Mutating a nanobody against a HigA family antidote protein

The target is an addiction module antidote protein of the HigA family, the antitoxin of a bacterial toxin–antitoxin pair.

Target sequence: MLPKFRIATHPGAILQAEFLKPMGITQAKLARSLQISLNRVNEMIRGKRGITPESALLLAAYFGNSPEFWMNLQAAHDLSQAREGMRKRPGGAVVRMKGRAGRAHGAD

Starting nanobody (VHH) sequence: EVQLVESGGGLVQAGGSLRLSCAASGFTVSTLIMDWYRQAPGKQRVVVASIFLMGFTYYSNSVKGRFTISRDNAKNTVYLQMNSLKPEDTAVYYCAATNFDPELGKIKKYWGQGTQVTVSS

A model of the two together, with the target as the first chain:
């Protein structure tokens, strides 16, 4: 069976499911340990806030992994969302390879 | 007592394949974060692949599409299948396990001894 296209998992979901939950770390404990607000942790977990480079450094220091782990997951998520948004964009793709020199460009 | 024992390293020509194994004892491999790291001469040890408790996998950009991490819970072993090997993949490869110590409030990481992988051009 061919795999279906999907939005890449938000790094906050990985943080919750693979780090906090199995290690028994509450969002409040993480917020205290990283010296950031509980709201900021909650928004990352819920996928309402992306992992910034600053947050990636804090998480990597706390969990002993690399900042690149968090940043690569964030980038994969963001790119998957952007690709989905480009499919739905009126007028199609931003760049027309075939029609560079003489294309008629239609608007919807 | 936690122990990790890597095997399967060796010399291989560019384009070839190797499968590394990490046999674990003192814990069940599905209960900790399991990683493969590598350290090239003169460089820092860096992660190349991870498998997490719920089965999520991660790969560094340099190995994505060529390497596959897996685990066999019955054998308590983690594998790294390395395909399309390049000279820049030459390094000592280490298996690692990561746990959170609730008493200390800190992570704890366990390391194997390492296995040498050498890719000749």
């Amino acid at each position: 069976m061919l795999p279906k296209f999907r939005i890449a998992t938000h790094p906050g979901a990985i943080l919750q499911a693979e780090f906090l939950k199995p290690m028994g770390i509450t969002q409040a404990k993480l917020a205290r340990s990283l010296q950031i607000s509980l709201n900021r942790v909650n928004e990352m977990i819920r996928g309402k806030r992306g992992i910034t480079p600053e947050s990636a450094l804090l998480l990597a220091a706390y969990f002993g992994n690399s900042p690149e782990f968090w940043m690569n997951l964030q980038a994969a998520h963001d790119l998957s969302q952007a690709r989905e948004g480009m499919r739905k964009r009126p007028g199609g793709a931003v760049v027309r390879m075939k029609g560079r020199a003489g294309r008629a460009h239609g608007a919807d | 007592e936690v122990q990790l024992v890597e095997s399967g390293g060796g010399l291989v020509q560019a384009g070839g394949s190797l499968r590394l194994s990490c046999a674990a004892s003192g814990f069940t491999v599905s209960t900790l974060i399991m990683d493969w790291y590598r350290q090239a001469p003169g460089k820092q040890r860096v992660v190349v692949a991870s498998i997490f408790l719920m089965g999520f996998t991660y790969y560094s950009n340099s190995v994505k599409g060529r390497f596959t991490i897996s685990r066999d819970n019955a054998k308590n072993t983690v594998y790294l299948q390395m395909n399309s090997l390049k000279p820049e993949d030459t390094a000592v490869y280490y298996c690692a396990a990561t746990n959170f110590d609730p008493e200390l409030g800190k992570i704890k990481k366990y390391w194997g001894q390492g296995t040498q992988v050498t890719v000749s051009s």

The site is mostly helical and draws on two stretches of the target, Ile14 to Ile25 and Tyr62 to Leu73. Numbering is sequential along each chain and follows no antibody scheme. All structures are computer models, and effects on binding are predicted from them rather than measured. Each trial mutates the incumbent, the best design so far, and is compared with it.

1. Met54→Pro changes a residue in the binder's CDR2 loop that rests against target Glu18 and hydrogen-bonds to it through the backbone. The mutation is predicted to destabilize the complex greatly. No reliable pose emerges, but proline lacks an amide hydrogen and restricts the backbone, so it may disrupt that bond.

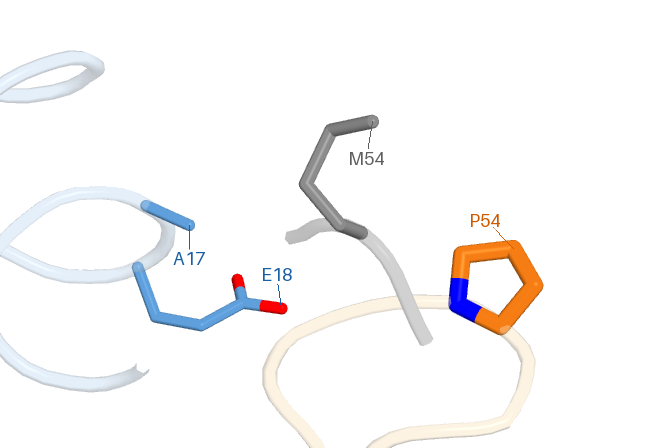
Met54→Pro overlaid on the incumbent's pose near target Ala17 and Glu18, with the old side chain gray, the new one orange and target residues blue. In every panel, a dashed line is a polar contact in that particular model; the text goes by what most predictions agree on, which may be fewer bonds.

2. Met54→Asn puts a shorter, polar side chain at the same contact with target Glu18. Again a large destabilization is predicted, and the binder's placement is uncertain. Since asparagine keeps its backbone NH, methionine's side chain probably matters too.

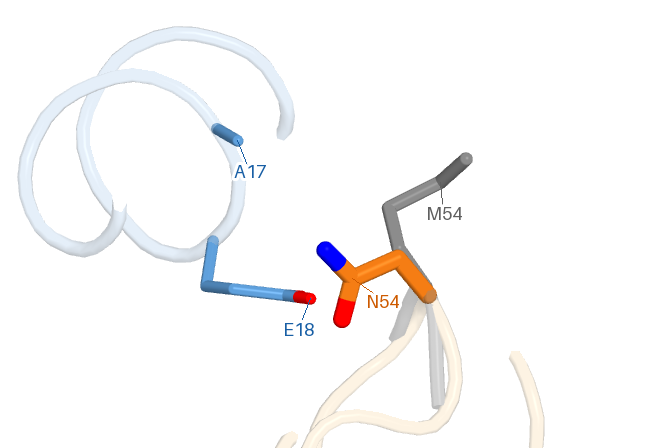
Met54→Asn overlaid on the incumbent's pose, beside target Ala17 and Glu18.

3. Ile33→Leu, in CDR1, exchanges a residue lying against target Phe19 for its isomer. This is predicted to destabilize the complex severely, leaving no dependable pose. Hydrophobicity hardly changes, which suggests that the position is sensitive to where the side chain branches.

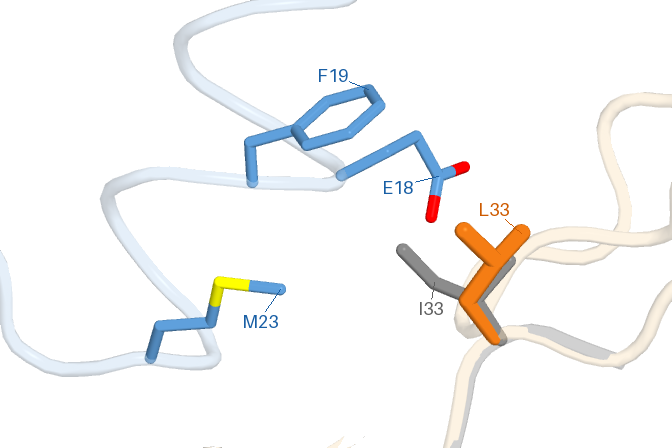
Ile33→Leu on the incumbent's pose, with target Glu18, Phe19 and Met23.

4. Leu32→Phe enlarges the neighboring CDR1 residue, which has no persistent contact with the target. The mutation is predicted to stabilize the complex, and the variant becomes the incumbent. Phenylalanine makes no lasting contact either, so the contacts do not explain the gain; an effect on loop shape is one possibility.

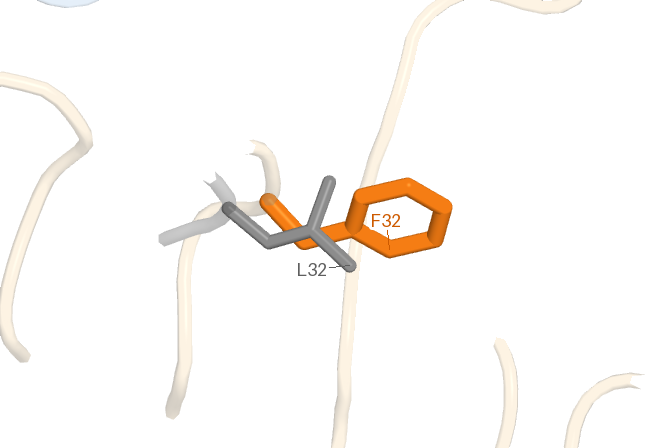
Leu32→Phe, with no target residue near enough to draw.

5. Met54→Tyr replaces the flexible chain against target Glu18 with an aromatic ring. The predicted complex is much less stable and has no trustworthy pose. Together with proline and asparagine, this points to a need for methionine's slender, adaptable shape.

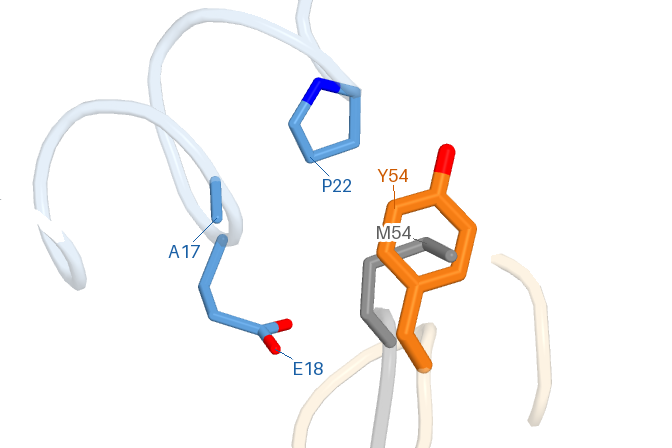
Met54→Tyr with target Ala17, Glu18 and Pro22.

6. Phe52→Lys/Leu53→Lys alters adjacent CDR2 residues. Phe52 sits against target Glu18, Phe19 and Phe69, while Leu53 touches target Pro22 and makes a backbone hydrogen bond to Glu18. The pair is predicted to destabilize the complex strongly, and the binder cannot be placed with confidence. Burying charges on largely nonpolar surface is a likely cost, though neither mutation is tested alone.

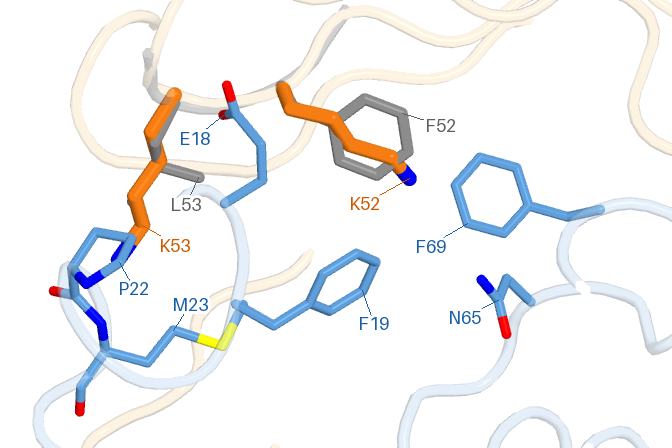
Phe52→Lys/Leu53→Lys on the incumbent's pose, with target residues including Glu18, Phe19, Pro22 and Phe69.

7. Tyr58→Arg replaces a CDR2 ring that lies on target Phe69 and hydrogen-bonds to target Asn72. A large loss of stability is predicted, with no clear pose. Arginine can donate hydrogen bonds, but it probably cannot reproduce tyrosine's combination of a nonpolar face and a rigidly placed hydroxyl.

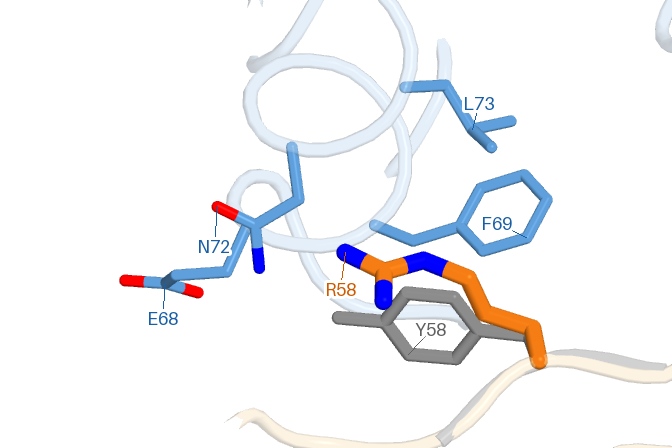
Tyr58→Arg on the incumbent's pose, near target Glu68, Phe69, Asn72 and Leu73.

8. Asn99→Met changes a CDR3 residue that only grazes target Met23. It is predicted to destabilize the complex. The new methionine finds no steady partner, so its added hydrophobic surface apparently goes unused.

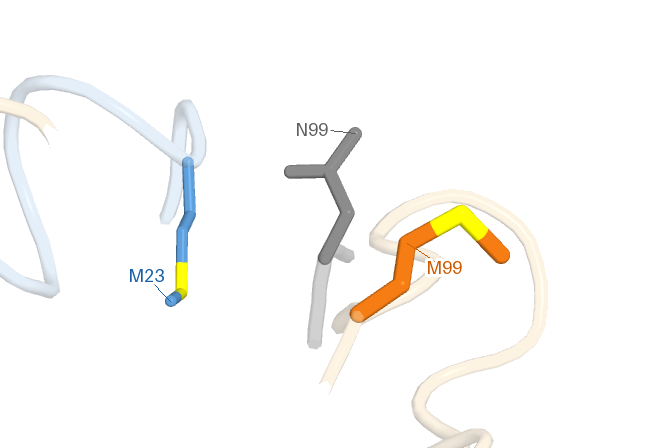
Asn99→Met beside target Met23.

9. Gly55→Tyr/Lys109→Pro spans two loops. Gly55 in CDR2 brushes target Glu18, and Lys109 in CDR3 hydrogen-bonds to the backbone of target Gly64. Together the mutations are predicted to destabilize the complex greatly, and the pose is unresolved. Losing glycine may strain a turn, and proline may remove the bond or distort CDR3, but their effects cannot be separated.

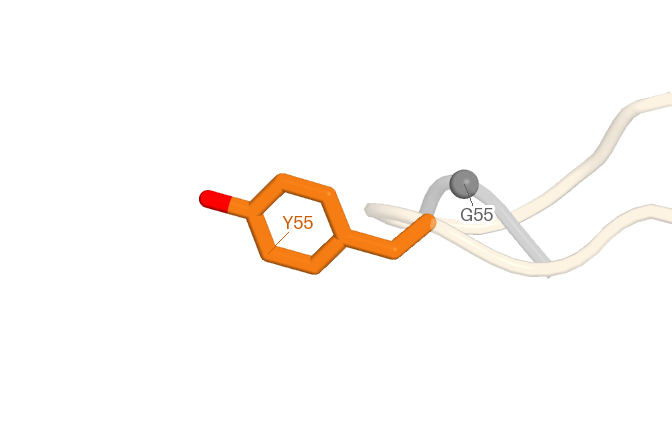
Gly55→Tyr on the incumbent's pose, with no target residue close enough to show.

10. Ile33→Ser shortens a residue that, in this incumbent, touches target Phe19 and Met23. The prediction is a sharply destabilized complex without a reliable pose. Serine is presumably too small and polar for this patch; given the leucine result, both nonpolar bulk and shape seem to count.

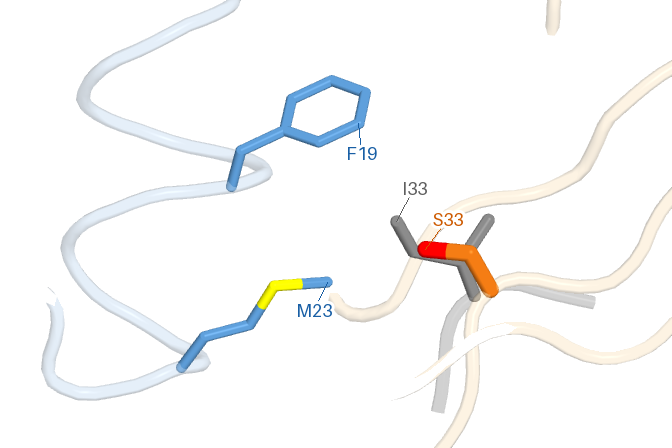
Ile33→Ser with target Phe19 and Met23.

11. Asn99→Leu places a branched hydrophobic residue at the glancing contact with target Met23. The complex is predicted to lose stability. Like methionine, leucine makes no consistent contact. Asparagine may suit the loop's conformation or solvent exposure better, although the contacts do not settle this.

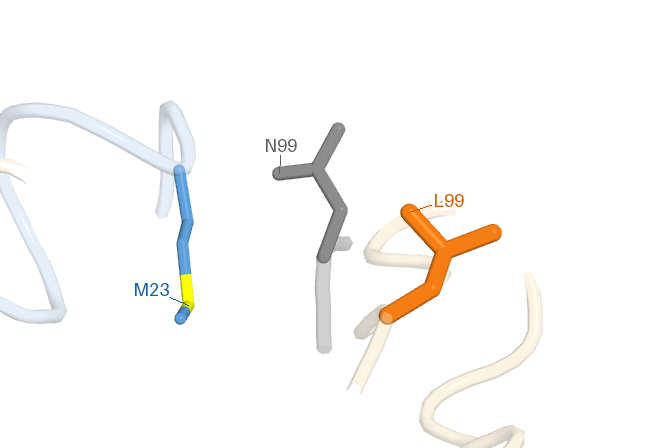
Asn99→Leu beside target Met23.

12. Phe52→His changes the ring that meets target Glu18, Phe19 and Phe69. This single mutation is predicted to destabilize the complex severely, and no convincing pose remains. Histidine's smaller, more polar ring is probably a poor partner for the target's phenylalanines.

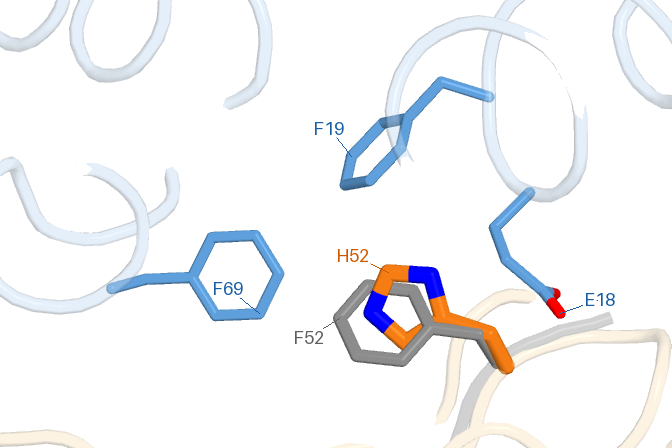
Phe52→His on the incumbent's pose, with target Glu18, Phe19 and Phe69.

13. Phe100→Lys/Pro102→Lys adds positive charge to CDR3. Phe100 rests on target Met23 and Ile25, whereas Pro102 has no regular target contact. The pair is predicted to stabilize the complex and joins Phe32 in the new incumbent. Lys100 still lies against Met23, plausibly through its methylene groups, but is near the like charge of target Lys29, and Lys102 makes no steady contact. These contacts do not account for the gain, and neither mutation can be credited alone.

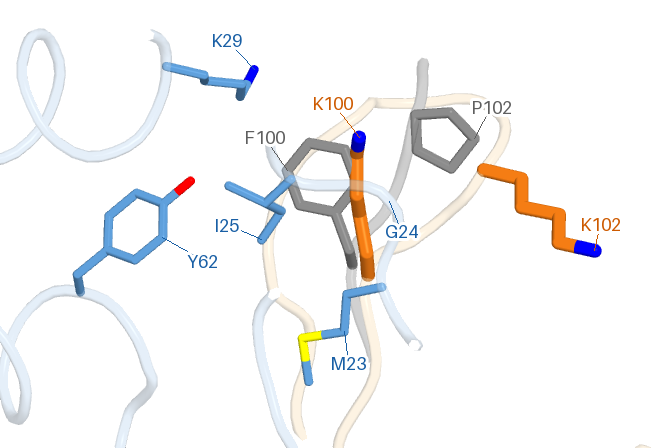
Phe100→Lys/Pro102→Lys with target Met23, Gly24, Ile25, Lys29 and Tyr62.

14. Phe56→Val shrinks a CDR2 residue that spans target Ile14, Glu18, Phe69 and Leu73 and makes a backbone hydrogen bond to Glu18. Predicted stability falls steeply. Valine keeps only the packing against Glu18, and binder Tyr58 loses its bond to target Asn72, although binder Ile107 gains contact with target Tyr62. Valine seems too short to cover the hydrophobic patch.

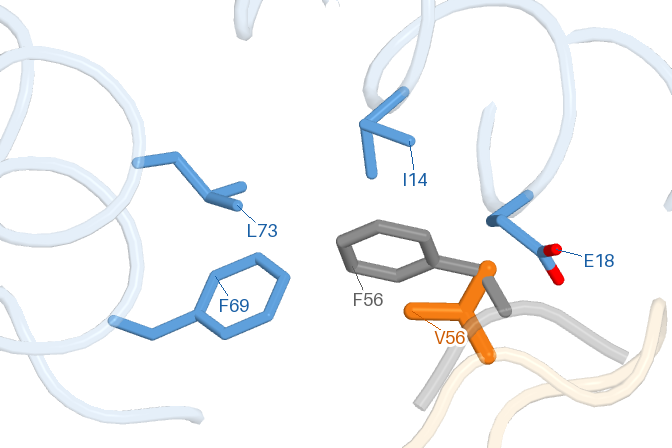
Phe56→Val with target Ile14, Glu18, Phe69 and Leu73.

15. Phe56→Arg puts a long, charged side chain between target Glu18 and the same hydrophobic patch. The complex is predicted to be strongly destabilized. Arginine touches target Ile14 and Glu18, forms a salt bridge with Glu18 and hydrogen-bonds to target Thr9, while binder Ile107 again reaches target Tyr62. The new interactions apparently cannot repay the loss of the backbone bond and of packing against target Phe69 and Leu73.

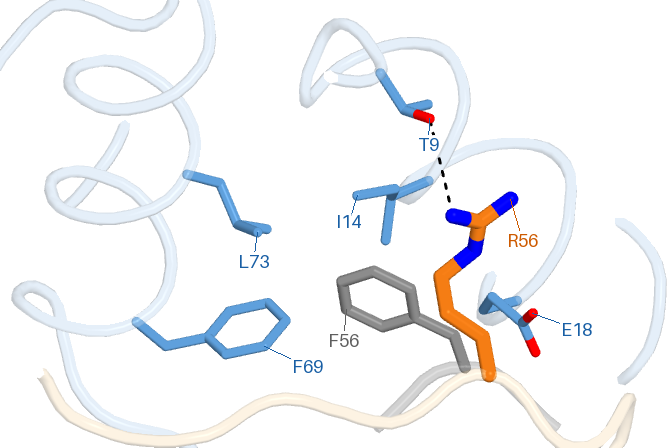
Phe56→Arg with target Thr9, Ile14, Glu18, Phe69 and Leu73.

16. Phe52→Asn/Thr98→Ala replaces the ring against target Glu18, Phe19 and Phe69, and trims a CDR3 residue in faint contact with target Met23 and Phe63. A large destabilization is predicted, with the binder's position uncertain. The histidine result makes loss of Phe52 the likelier cause, but Thr98→Ala may contribute.

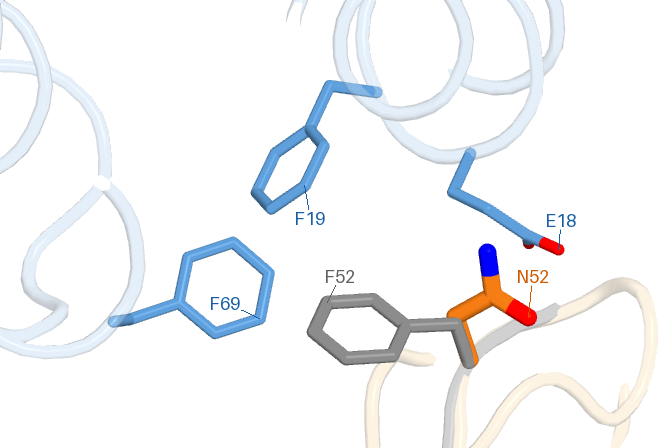
Phe52→Asn on the incumbent's pose, near target Glu18, Phe19 and Phe69.

17. Phe56→Ile substitutes an aliphatic side chain for the ring across target Ile14, Glu18, Phe69 and Leu73. It is predicted to destabilize the complex greatly. Isoleucine reaches only Ile14 and Glu18, and the bond from binder Tyr58 to target Asn72 disappears. Every replacement tried here loses Phe69, Leu73 and the backbone bond, suggesting that the ring's shape and reach matter beyond hydrophobicity.

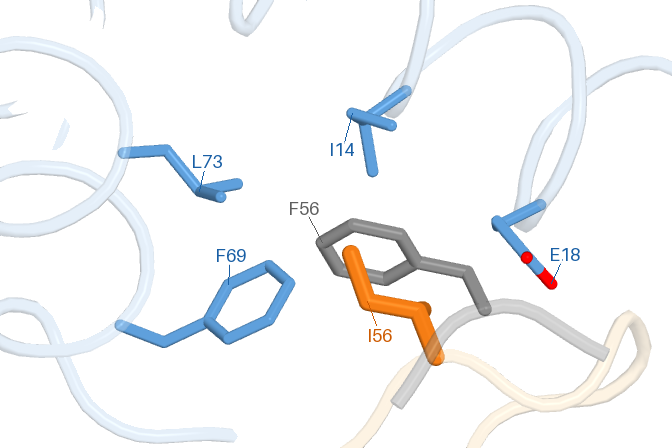
Phe56→Ile with target Ile14, Glu18, Phe69 and Leu73.

18. Leu53→Pro changes the CDR2 residue that touches target Pro22 and hydrogen-bonds through its backbone to target Glu18. The prediction is a more stable complex, and this variant becomes the incumbent. Proline keeps the Pro22 contact but gives up the bond. Binder Ile107 gains contact with target Tyr62, though it also does so in some destabilized variants. Proline may hold the loop in a favorable shape here, in contrast to its apparent effect at position 54.

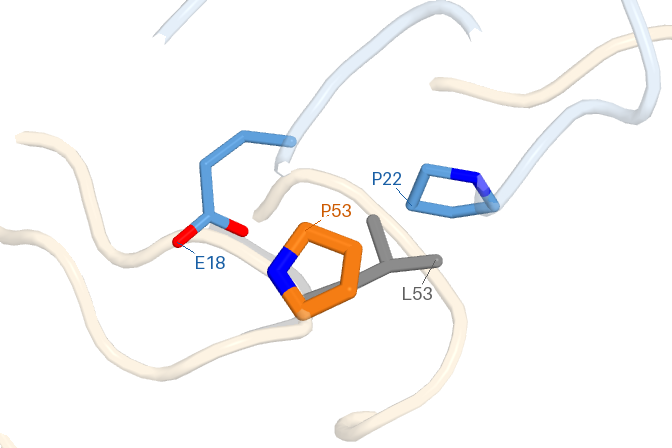
Leu53→Pro with target Glu18 and Pro22.

The best design of the series carries Leu32→Phe/Leu53→Pro/Phe100→Lys/Pro102→Lys. Its interface is modelled with confidence, and its complex is predicted to be far more stable than that of the starting nanobody.

Final sequence: EVQLVESGGGLVQAGGSLRLSCAASGFTVSTFIMDWYRQAPGKQRVVVASIFPMGFTYYSNSVKGRFTISRDNAKNTVYLQMNSLKPEDTAVYYCAATNKDKELGKIKKYWGQGTQVTVSS

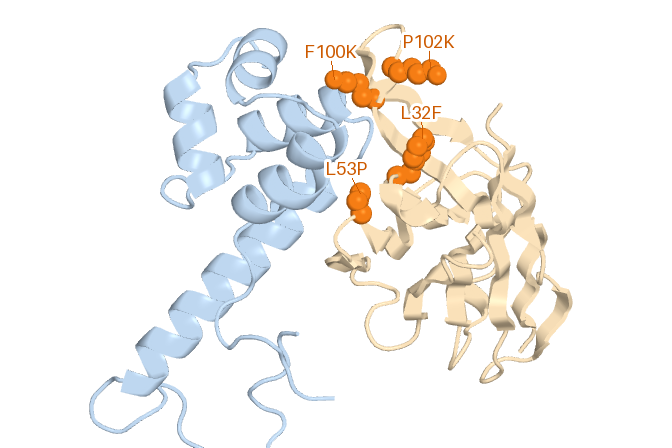
The whole final complex, with the target pale blue, the binder pale orange and side chains that differ from the start as orange spheres.

The predictions favor a binder that covers this target's nonpolar surface with CDR2 aromatics: Phe52 against target Phe19 and Phe69, Phe56 against target Ile14 and Leu73, and Tyr58 against target Phe69 with a hydrogen bond to Asn72. Target Glu18 is held by packing and by backbone hydrogen bonds from binder Met54 and Phe56. Flexible methionine is preferred at binder position 54, and β-branched isoleucine at 33, facing target Phe19 and Met23. In CDR3, Ile107 covers target Met23, Tyr62 and Phe63, Lys100 lies along target Met23 and Ile25 in the final model, and Lys109 bonds to the backbone of target Gly64.

Around this core, the predictions favor phenylalanine at binder position 32, proline at 53, lysines at 100 and 102 taken together, and asparagine over methionine or leucine at 99. They disfavor polar or charged replacements for the CDR2 rings, aliphatic substitutes at 56, proline, asparagine or tyrosine at 54, and even a conservative change of shape at 33.